The target is a putative toxin-antitoxin system toxin component of the PIN family.

Target sequence: MGKKRVVLDTNILISSMAWKGNPAKILEKVINRNIELFISPEQFKELERVLEYPKFNFSEEQKTRVKNLILKIAKVVYPMKKVDVIKDDSDDNMILECALSGNVDYIVTGDHHLLNLKEFKSIKIVTASEFLE

Starting binder sequence: PHLTDKQEAPFQVKVVGYSLFLDGNTELQIYEKLKSLIDKNPFLKKNVGDEIDEEDARTLYRTYKRVRAEN

Computed backbone of the complex, before any changes:
């Protein structure tokens, strides 16, 4: 059975950098090469913005190391086609665009707008808990 | 992304922990330095508290060691 191909929405990606919980378990599987993680440049920019939050006061080296970690463990895809499935939510449509470009099996999200679709072009949309079942 | 304090604080701690690992710190040194960071930072103390123990530092160390081995 082949490796599962996944997109994590940005909140799940950030939450995966916590100590415990289902998102952290998913990141561990990515690091162990048990699943393949896909990310778009737009999601990467969101990570960069979070790293710049003043309350964190990260050094430039700390920010670079985190960005390099993500780029080492994830495969970057470059969406070529716009998706406008979720009305008035460009962030959700960005996730769909990434998932389509990566030919992924799953989108892992806590966003109800995405979850209500249940499926997009044969891509299953699930919570972190559902993904790990 | 819209993050809560309970999401941001663990993220900050793990970013620092990863950097400490890359600096060559041992599991115990990482644990001690992260505990000190949390104790000195009111935001982290409020939202992470004493959630990090020696096992958490060991898990972080093993996880990142696998990333390094694939360089």
């Amino acid at each position: 059975m082949g490796k599962k191909r996944v997109v994590l929405d940005t909140n799940i990606l950030i939450s995966s950098m916590a100590w415990k919980g289902n998102p952290a378990k998913i990141l561990e599987k990515v690091i162990n090469r048990n699943i393949e993680l896909f990310i778009s440049p737009e999601q990467f920019k969101e990570l960069e913005r979070v790293l710049e939050y003043p309350k964190f006061n990260f050094s430039e080296e700390q920010k670079t190391r985190v960005k390099n970690l993500i780029l080492k463990i994830a495969k970057v895809v470059y969406p070529m086609k716009k998706v406008d499935v979720i009305k008035d939510d460009s962030d959700d449509n960005m996730i769909l665009e990434c998932a389509l470009s990566g030919n992924v099996d799953y989108i892992v999200t806590g966003d109800h707008h995405l979850l209500n679709l249940k499926e997009f072009k044969s891509i299953k949309i699930v919570t972190a808990s559902e993904f790990l079942e | 992304p819209h993050l809560t304090d309970k999401q941001e604080a663990p993220f900050q701690v793990k970013v620092v922990g990863y950097s400490l690992f890359l600096d060559g710190n041992t599991e115990l040194q990482i644990y001690e330095k992260l505990k000190s960071l949390i104790d000195k930072n009111p935001f982290l103390k409020k939202n992470v508290g004493d959630e990090i123990d020696e096992e958490d530092a060991r898990t972080l160390y093993r996880t990142y060691k696998r990333v390094r081995a694939e360089n």

Every structure and binding outcome described here is a computational prediction, and none has been measured.

The first variant changes binder Glu70 to Leu, and the modelled interaction gets much stronger. In the loop at the binder's C-terminus, the glutamate lies against target Arg33 and forms a salt bridge with it. Leucine gives up the charge pairing but keeps the packing, which suggests that nonpolar contact is worth more here. Elsewhere, binder Val67 gains a backbone hydrogen bond to target Lys72, and binder Val48 replaces Ile52 against target Trp19. This variant becomes the parent sequence, the best design so far and the basis for further mutations.

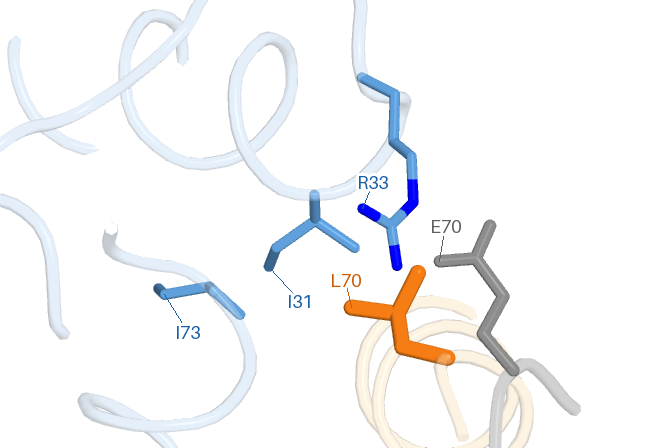
Binder Glu70 to Leu, with the old side chain gray, the new one orange, and target Ile31, Arg33 and Ile73 blue. Here and below, any dashes link polar atoms that lie close in one sampled model; the text follows the consensus of the predictions, so the two can differ.

Combining binder Leu3 to Ser with Gln12 to Ile is strongly disfavored by the calculation. Leu3, in the N-terminal loop, rests on target Asn11 and Ile14, which the small, polar serine only grazes. In helix 1, Ile12 meets target Phe56 and Phe58 as the glutamine does, while binder Glu8 stops packing against target Lys55. The loosened loop is a plausible cause, although the two mutations are not tested separately.

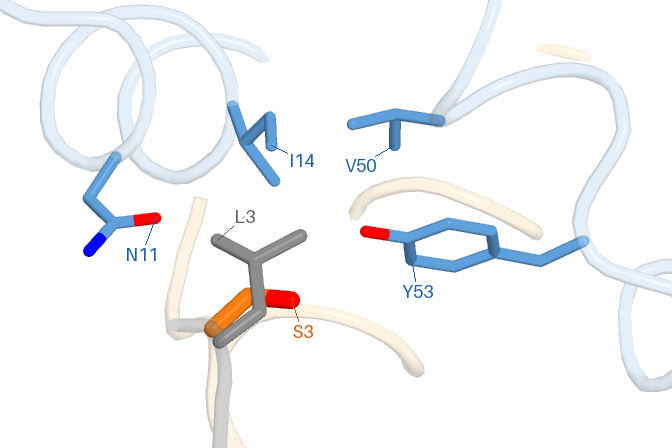
Binder Leu3 to Ser beside target Asn11, Ile14, Val50 and Tyr53.

With binder Leu60 to Tyr, predicted binding is much weaker. The leucine, in helix 4, sits against target Trp19, whereas the tyrosine variant cannot be placed reliably on the target. A larger ring with a polar hydroxyl may not fit the space beside the tryptophan, and Leu60 stays.

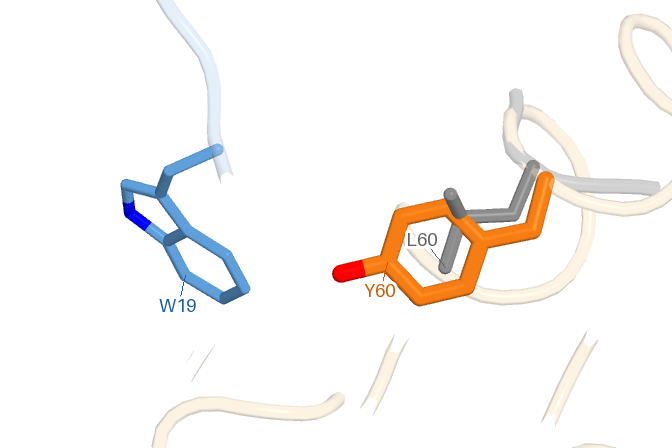
Binder Leu60 to Tyr next to target Trp19.

Changing binder Pro10 to Lys leaves predicted binding about the same. This helix 1 proline touches target Ala18 and Trp19. Lysine keeps only the tryptophan contact, and binder Ile52 returns to that same ring. The loss and gain may offset each other, and the parent sequence keeps its proline.

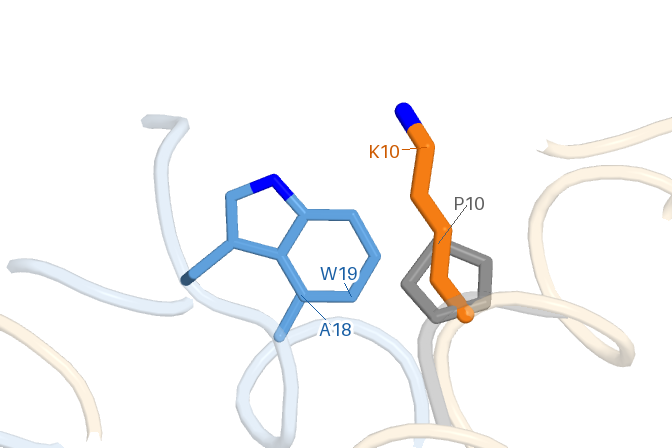
Binder Pro10 to Lys with target Ala18 and Trp19.

Binder Leu3 to Gln, together with Gln7 to Asn, is predicted to impair binding severely. In the parent sequence, Leu3 contacts target Asn11 and Ile14, and Gln7 in helix 1 hydrogen-bonds to target Ser15. The variant has no dependable bound arrangement. One mutation makes a packing residue polar and the other shortens a hydrogen-bonding side chain, so either could be responsible.

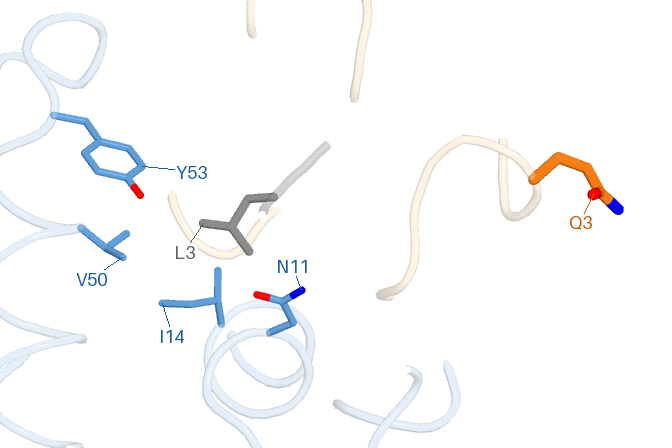
Binder Leu3 to Gln, overlaid on the parent sequence's pose, near target Asn11, Ile14, Val50 and Tyr53.

The calculation strongly disfavors binder Lys14 to Glu. From helix 1, the lysine lies along target Met17 and Ala18 and donates a hydrogen bond to the Ala18 backbone. With glutamate, the binder's placement becomes uncertain. A negative charge probably sits poorly against nonpolar side chains and a backbone carbonyl, which offer little in return for the water it must shed.

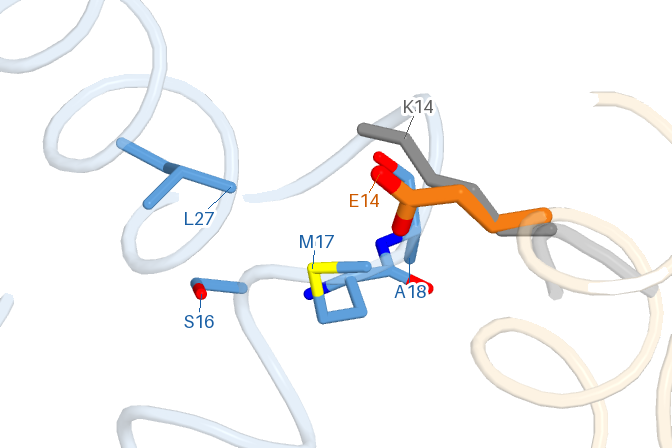
Binder Lys14 to Glu, superimposed on the parent sequence's pose, with target Ser16, Met17, Ala18 and Leu27.

When binder Leu3 to Ala is paired with Lys14 to Arg, the modelled interaction gets far weaker. Neither new residue holds a consistent contact, so position 3 loses target Asn11 and Ile14, and position 14 loses target Met17 and Ala18. Binder Pro1 also leaves target Thr10, Glu46 and Val50. Keeping a positive charge at position 14 does not preserve the interface in this pair, but the harm cannot be assigned to either mutation alone.

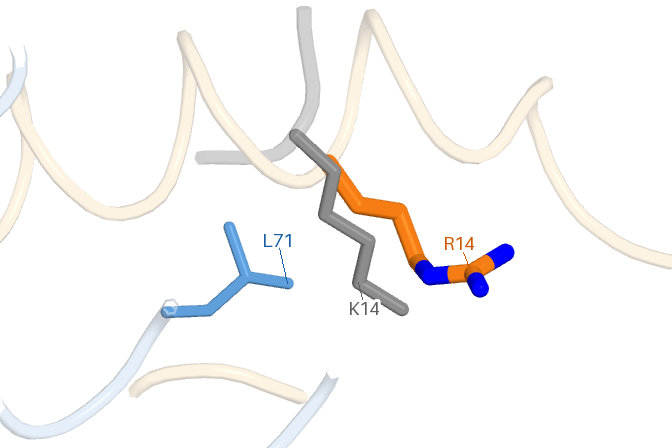
Binder Lys14 to Arg near target Leu71, with the old binder laid onto the new pose.

Binder Asp50 to Phe makes predicted binding much weaker. The aspartate, in helix 3, forms a salt bridge with target Lys20, and the variant yields no trustworthy model of the complex. Phenylalanine cannot pair with the lysine's charge and may find no nonpolar surface to compensate. The parent sequence still carries only Glu70 to Leu.

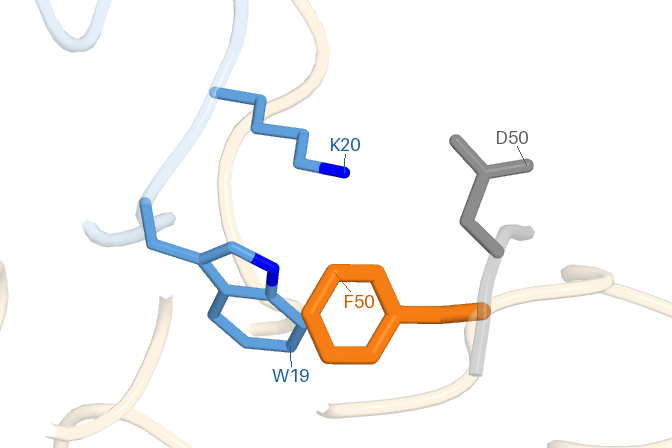
Binder Asp50 to Phe, placed on the parent sequence's pose, beside target Trp19 and Lys20.

A variant with binder Leu3 to His and Val16 to Gln is heavily disfavored by the calculation. Leu3 normally fits against target Asn11 and Ile14, while Val16 in helix 1 only brushes target Gln62. The new pose is too uncertain for contacts to be read. Every replacement of Leu3 has fared badly, which points to a need for its hydrophobic side chain, though each comes with a second mutation.

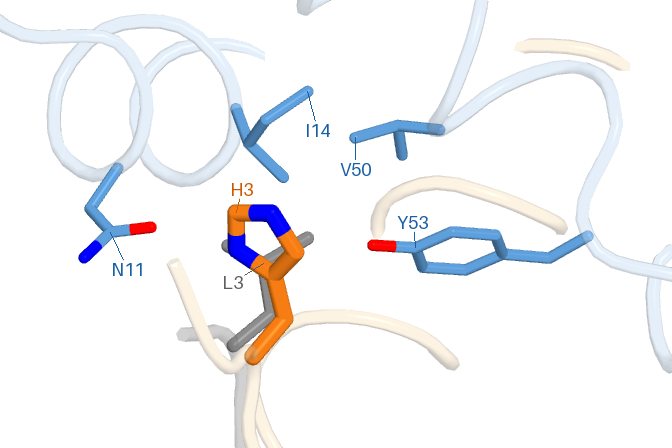
Binder Leu3 to His among target Asn11, Ile14, Val50 and Tyr53.

Predicted binding falls sharply with binder Phe11 to Trp and Tyr18 to Gln, both in helix 1. Phe11 nestles among target Ile14, Met17, Leu51, Phe56 and Phe58, and Tyr18 lies on target Arg65 and Leu69. No reliable pose emerges for the variant. Tryptophan may overfill the hydrophobic pocket, glutamine may lack the broad surface of the tyrosine ring, or both.

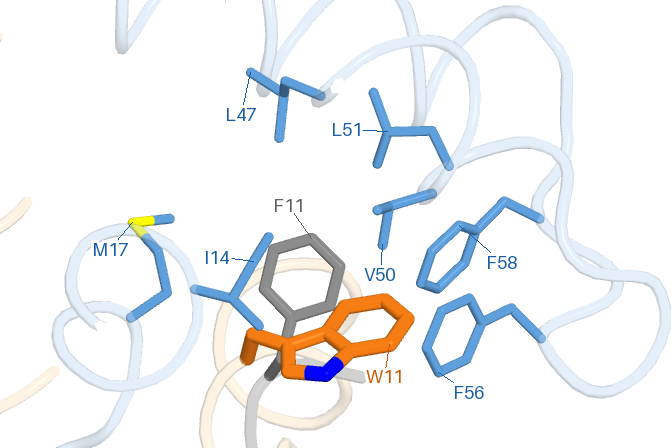
Binder Phe11 to Trp, overlaid on the parent sequence's pose, amid target residues including Ile14, Met17, Leu51, Phe56 and Phe58.

Binder Val13 to Met has little effect on the modelled interaction. Either side chain reaches from helix 1 to target Trp19, so the longer methionine seems to add nothing to the nonpolar contact that valine supplies. The mutation is not carried forward.

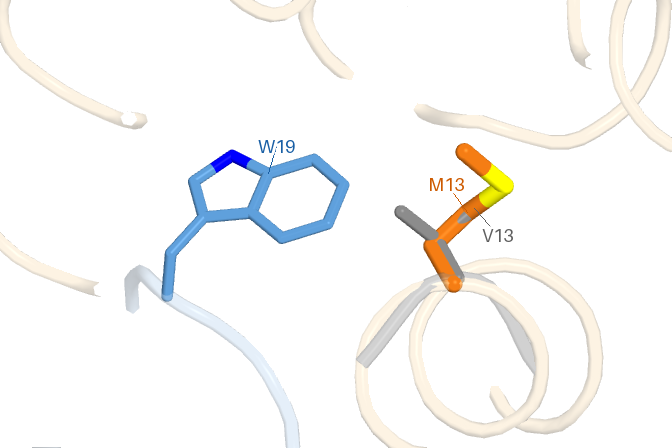
Binder Val13 to Met against target Trp19.

Shortening binder Glu8 to Asp is predicted to impair binding. The helix 1 glutamate packs against target Lys55 and Phe56 and also forms a salt bridge with the lysine. Aspartate retains the bridge and the Phe56 contact but loses the packing on Lys55. Since the charge is unchanged, side-chain length appears to matter, and Glu8 is kept.

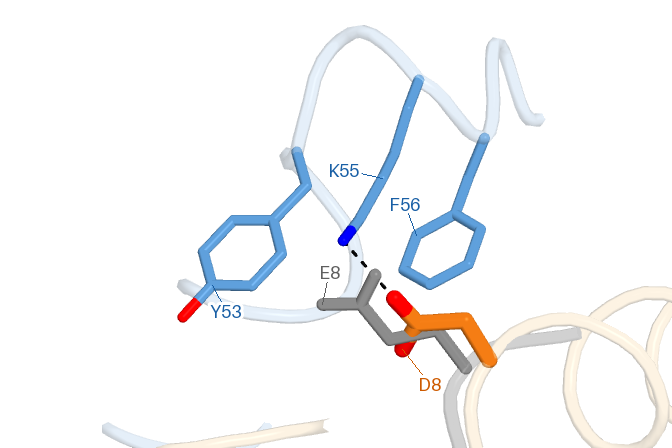
Binder Glu8 to Asp with target Tyr53, Lys55 and Phe56.

Together, binder Ile52 to Phe and Asp56 to Ala are favored by the calculation. Ile52, in the loop before helix 4, has no lasting target contact in the parent sequence, whereas phenylalanine reaches target Trp19. In helix 4, Ala56 stays against Trp19 but gives up the aspartate's salt bridge to target Lys20. Binder Glu51, Thr59 and Thr63 gain packing on target Lys20, Trp19 and Glu28, respectively. A fuller nonpolar enclosure of the tryptophan may explain the gain, though the credit belongs to the pair. Both mutations enter the parent sequence.

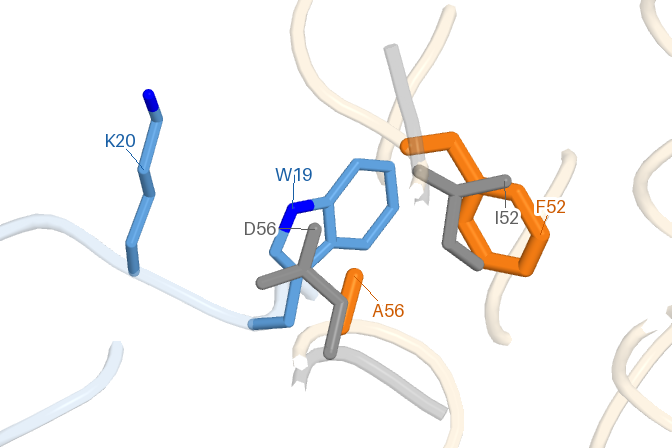
Binder Ile52 to Phe and Asp56 to Ala around target Trp19 and Lys20.

Predicted binding is essentially unchanged by binder Ala56 to Pro. Both residues contact target Trp19 from helix 4, suggesting that either compact, nonpolar side chain serves here. Alanine remains in the parent sequence.

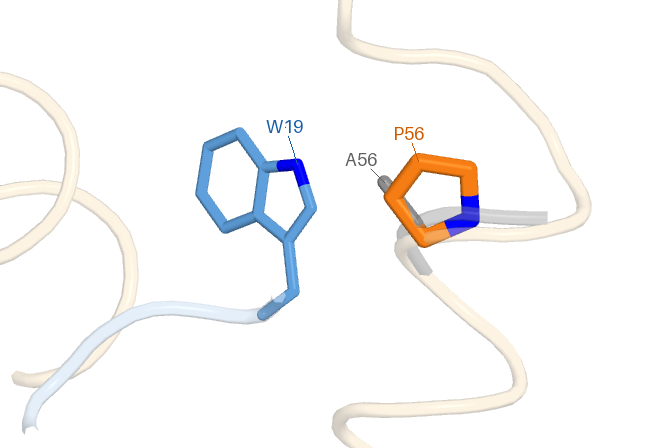
Binder Ala56 to Pro beside target Trp19.

The modelled interaction gets weaker with binder Pro1 to Tyr and Leu22 to Gln. The terminal proline tucks against target Thr10, Glu46 and Val50, but tyrosine merely skims target Asn11. Gln22, in helix 1, maintains the leucine's contact with target Arg65. Binder Gln7 also loses a hydrogen bond to target Asn11, and binder Glu8 its packing on target Lys55. The losses cluster near the binder's N-terminus, implicating the tyrosine without isolating it.

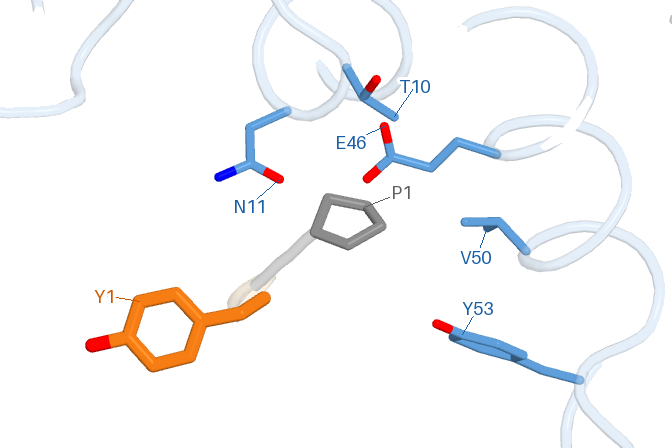
Binder Pro1 to Tyr near target Thr10, Asn11, Glu46, Val50 and Tyr53.

Binder Val48 to Tyr is predicted to impair binding greatly. Valine in helix 3 touches target Trp19, while tyrosine finds no stable partner on the target. Binder Val13 also loses Trp19, and binder Glu51 stops packing against target Lys20. The bulky ring probably disturbs the cluster around the tryptophan, and Val48 is retained.

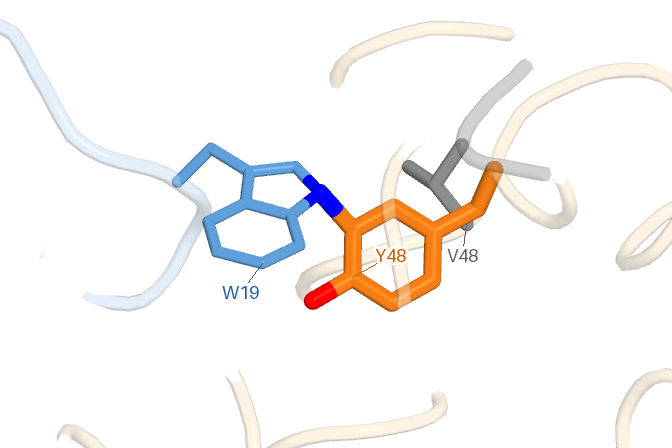
Binder Val48 to Tyr with target Trp19.

With binder Lys14 to Phe, predicted binding is stronger. Phenylalanine keeps the contacts with target Met17 and Ala18 and extends to target Leu69, at the cost of the hydrogen bond to the Ala18 backbone. Elsewhere, binder Asp5 gains a salt bridge to target Lys55, and binder Thr63 loses its hydrogen bond and packing with target Glu28. Taken with the glutamate result at position 14, this suggests a site that values nonpolar surface over charge. Phe14 joins the parent sequence.

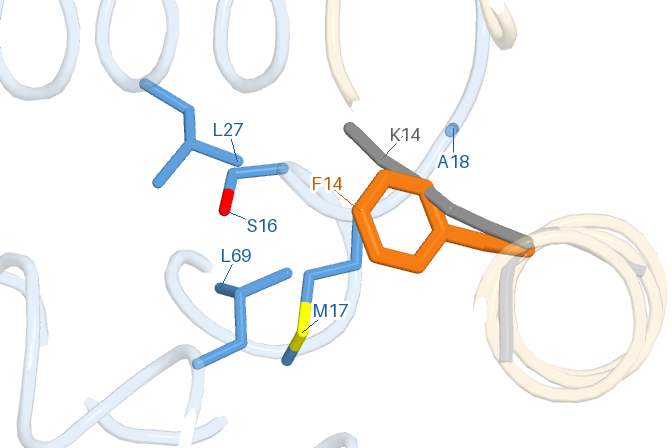
Binder Lys14 to Phe among target Ser16, Met17, Ala18, Leu27 and Leu69.

The calculation neither favors nor disfavors binder Pro1 to Met combined with Gln7 to Glu. Methionine covers target Thr10, Glu46 and Val50 as proline does, and adds target Asn11. Glu7 keeps the hydrogen bond to target Ser15 but loses the one to Asn11. Binder Ser19 gains contact with target Gln62, while the salt bridges from binder Asp5 and Glu51 to target Lys55 and Lys20 disappear. These changes may roughly cancel, and neither mutation is kept.

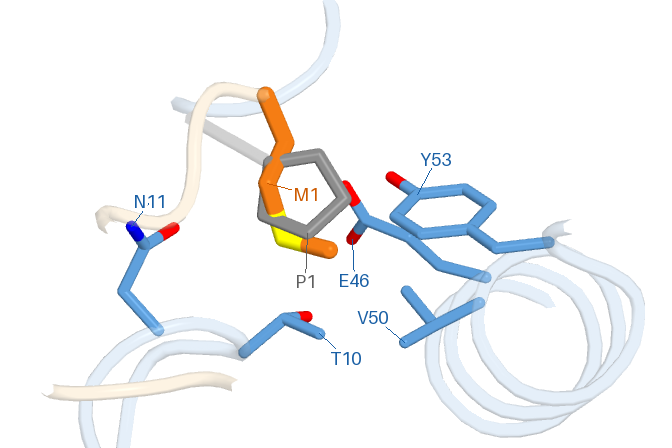
Binder Pro1 to Met beside target Thr10, Asn11, Glu46, Val50 and Tyr53.

The best design overall carries Glu70 to Leu, Ile52 to Phe, Asp56 to Ala and Lys14 to Phe. Its predicted binding is much stronger than that of the starting binder, and its interface is modelled with confidence.

Final binder sequence: PHLTDKQEAPFQVFVVGYSLFLDGNTELQIYEKLKSLIDKNPFLKKNVGDEFDEEAARTLYRTYKRVRALN

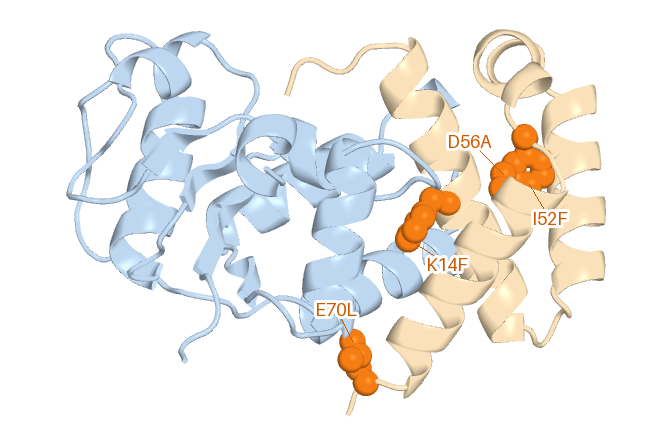
The whole final complex, with the target pale blue, the binder pale orange and the side chains that differ from the start as orange spheres.

The predictions favor a binder whose helix 1 presents a largely hydrophobic face: Phe11 in the pocket formed by target Ile14, Met17, Leu51, Phe56 and Phe58, and Phe14 across target Met17, Ala18 and Leu69. They also favor surrounding target Trp19 with well-fitting nonpolar side chains, namely binder Val13, Val48, Phe52, Leu60 and a compact residue at 56. Near the binder's ends, leucine is preferred to glutamate at 70 and appears important at 3. Polar support comes from binder Glu8 at target Lys55 and from binder Gln7 at target Ser15.

The calculations tolerate binder Lys10, Met13, Pro56, or Met1 with Glu7, without clear gain. They disfavor tyrosine at 48 or 60, glutamate at 14, the shorter aspartate at 8, and phenylalanine in place of Asp50. On the less direct evidence of paired mutations, they also argue against small or polar residues at 3, tyrosine at 1, and replacing Phe11 and Tyr18 together.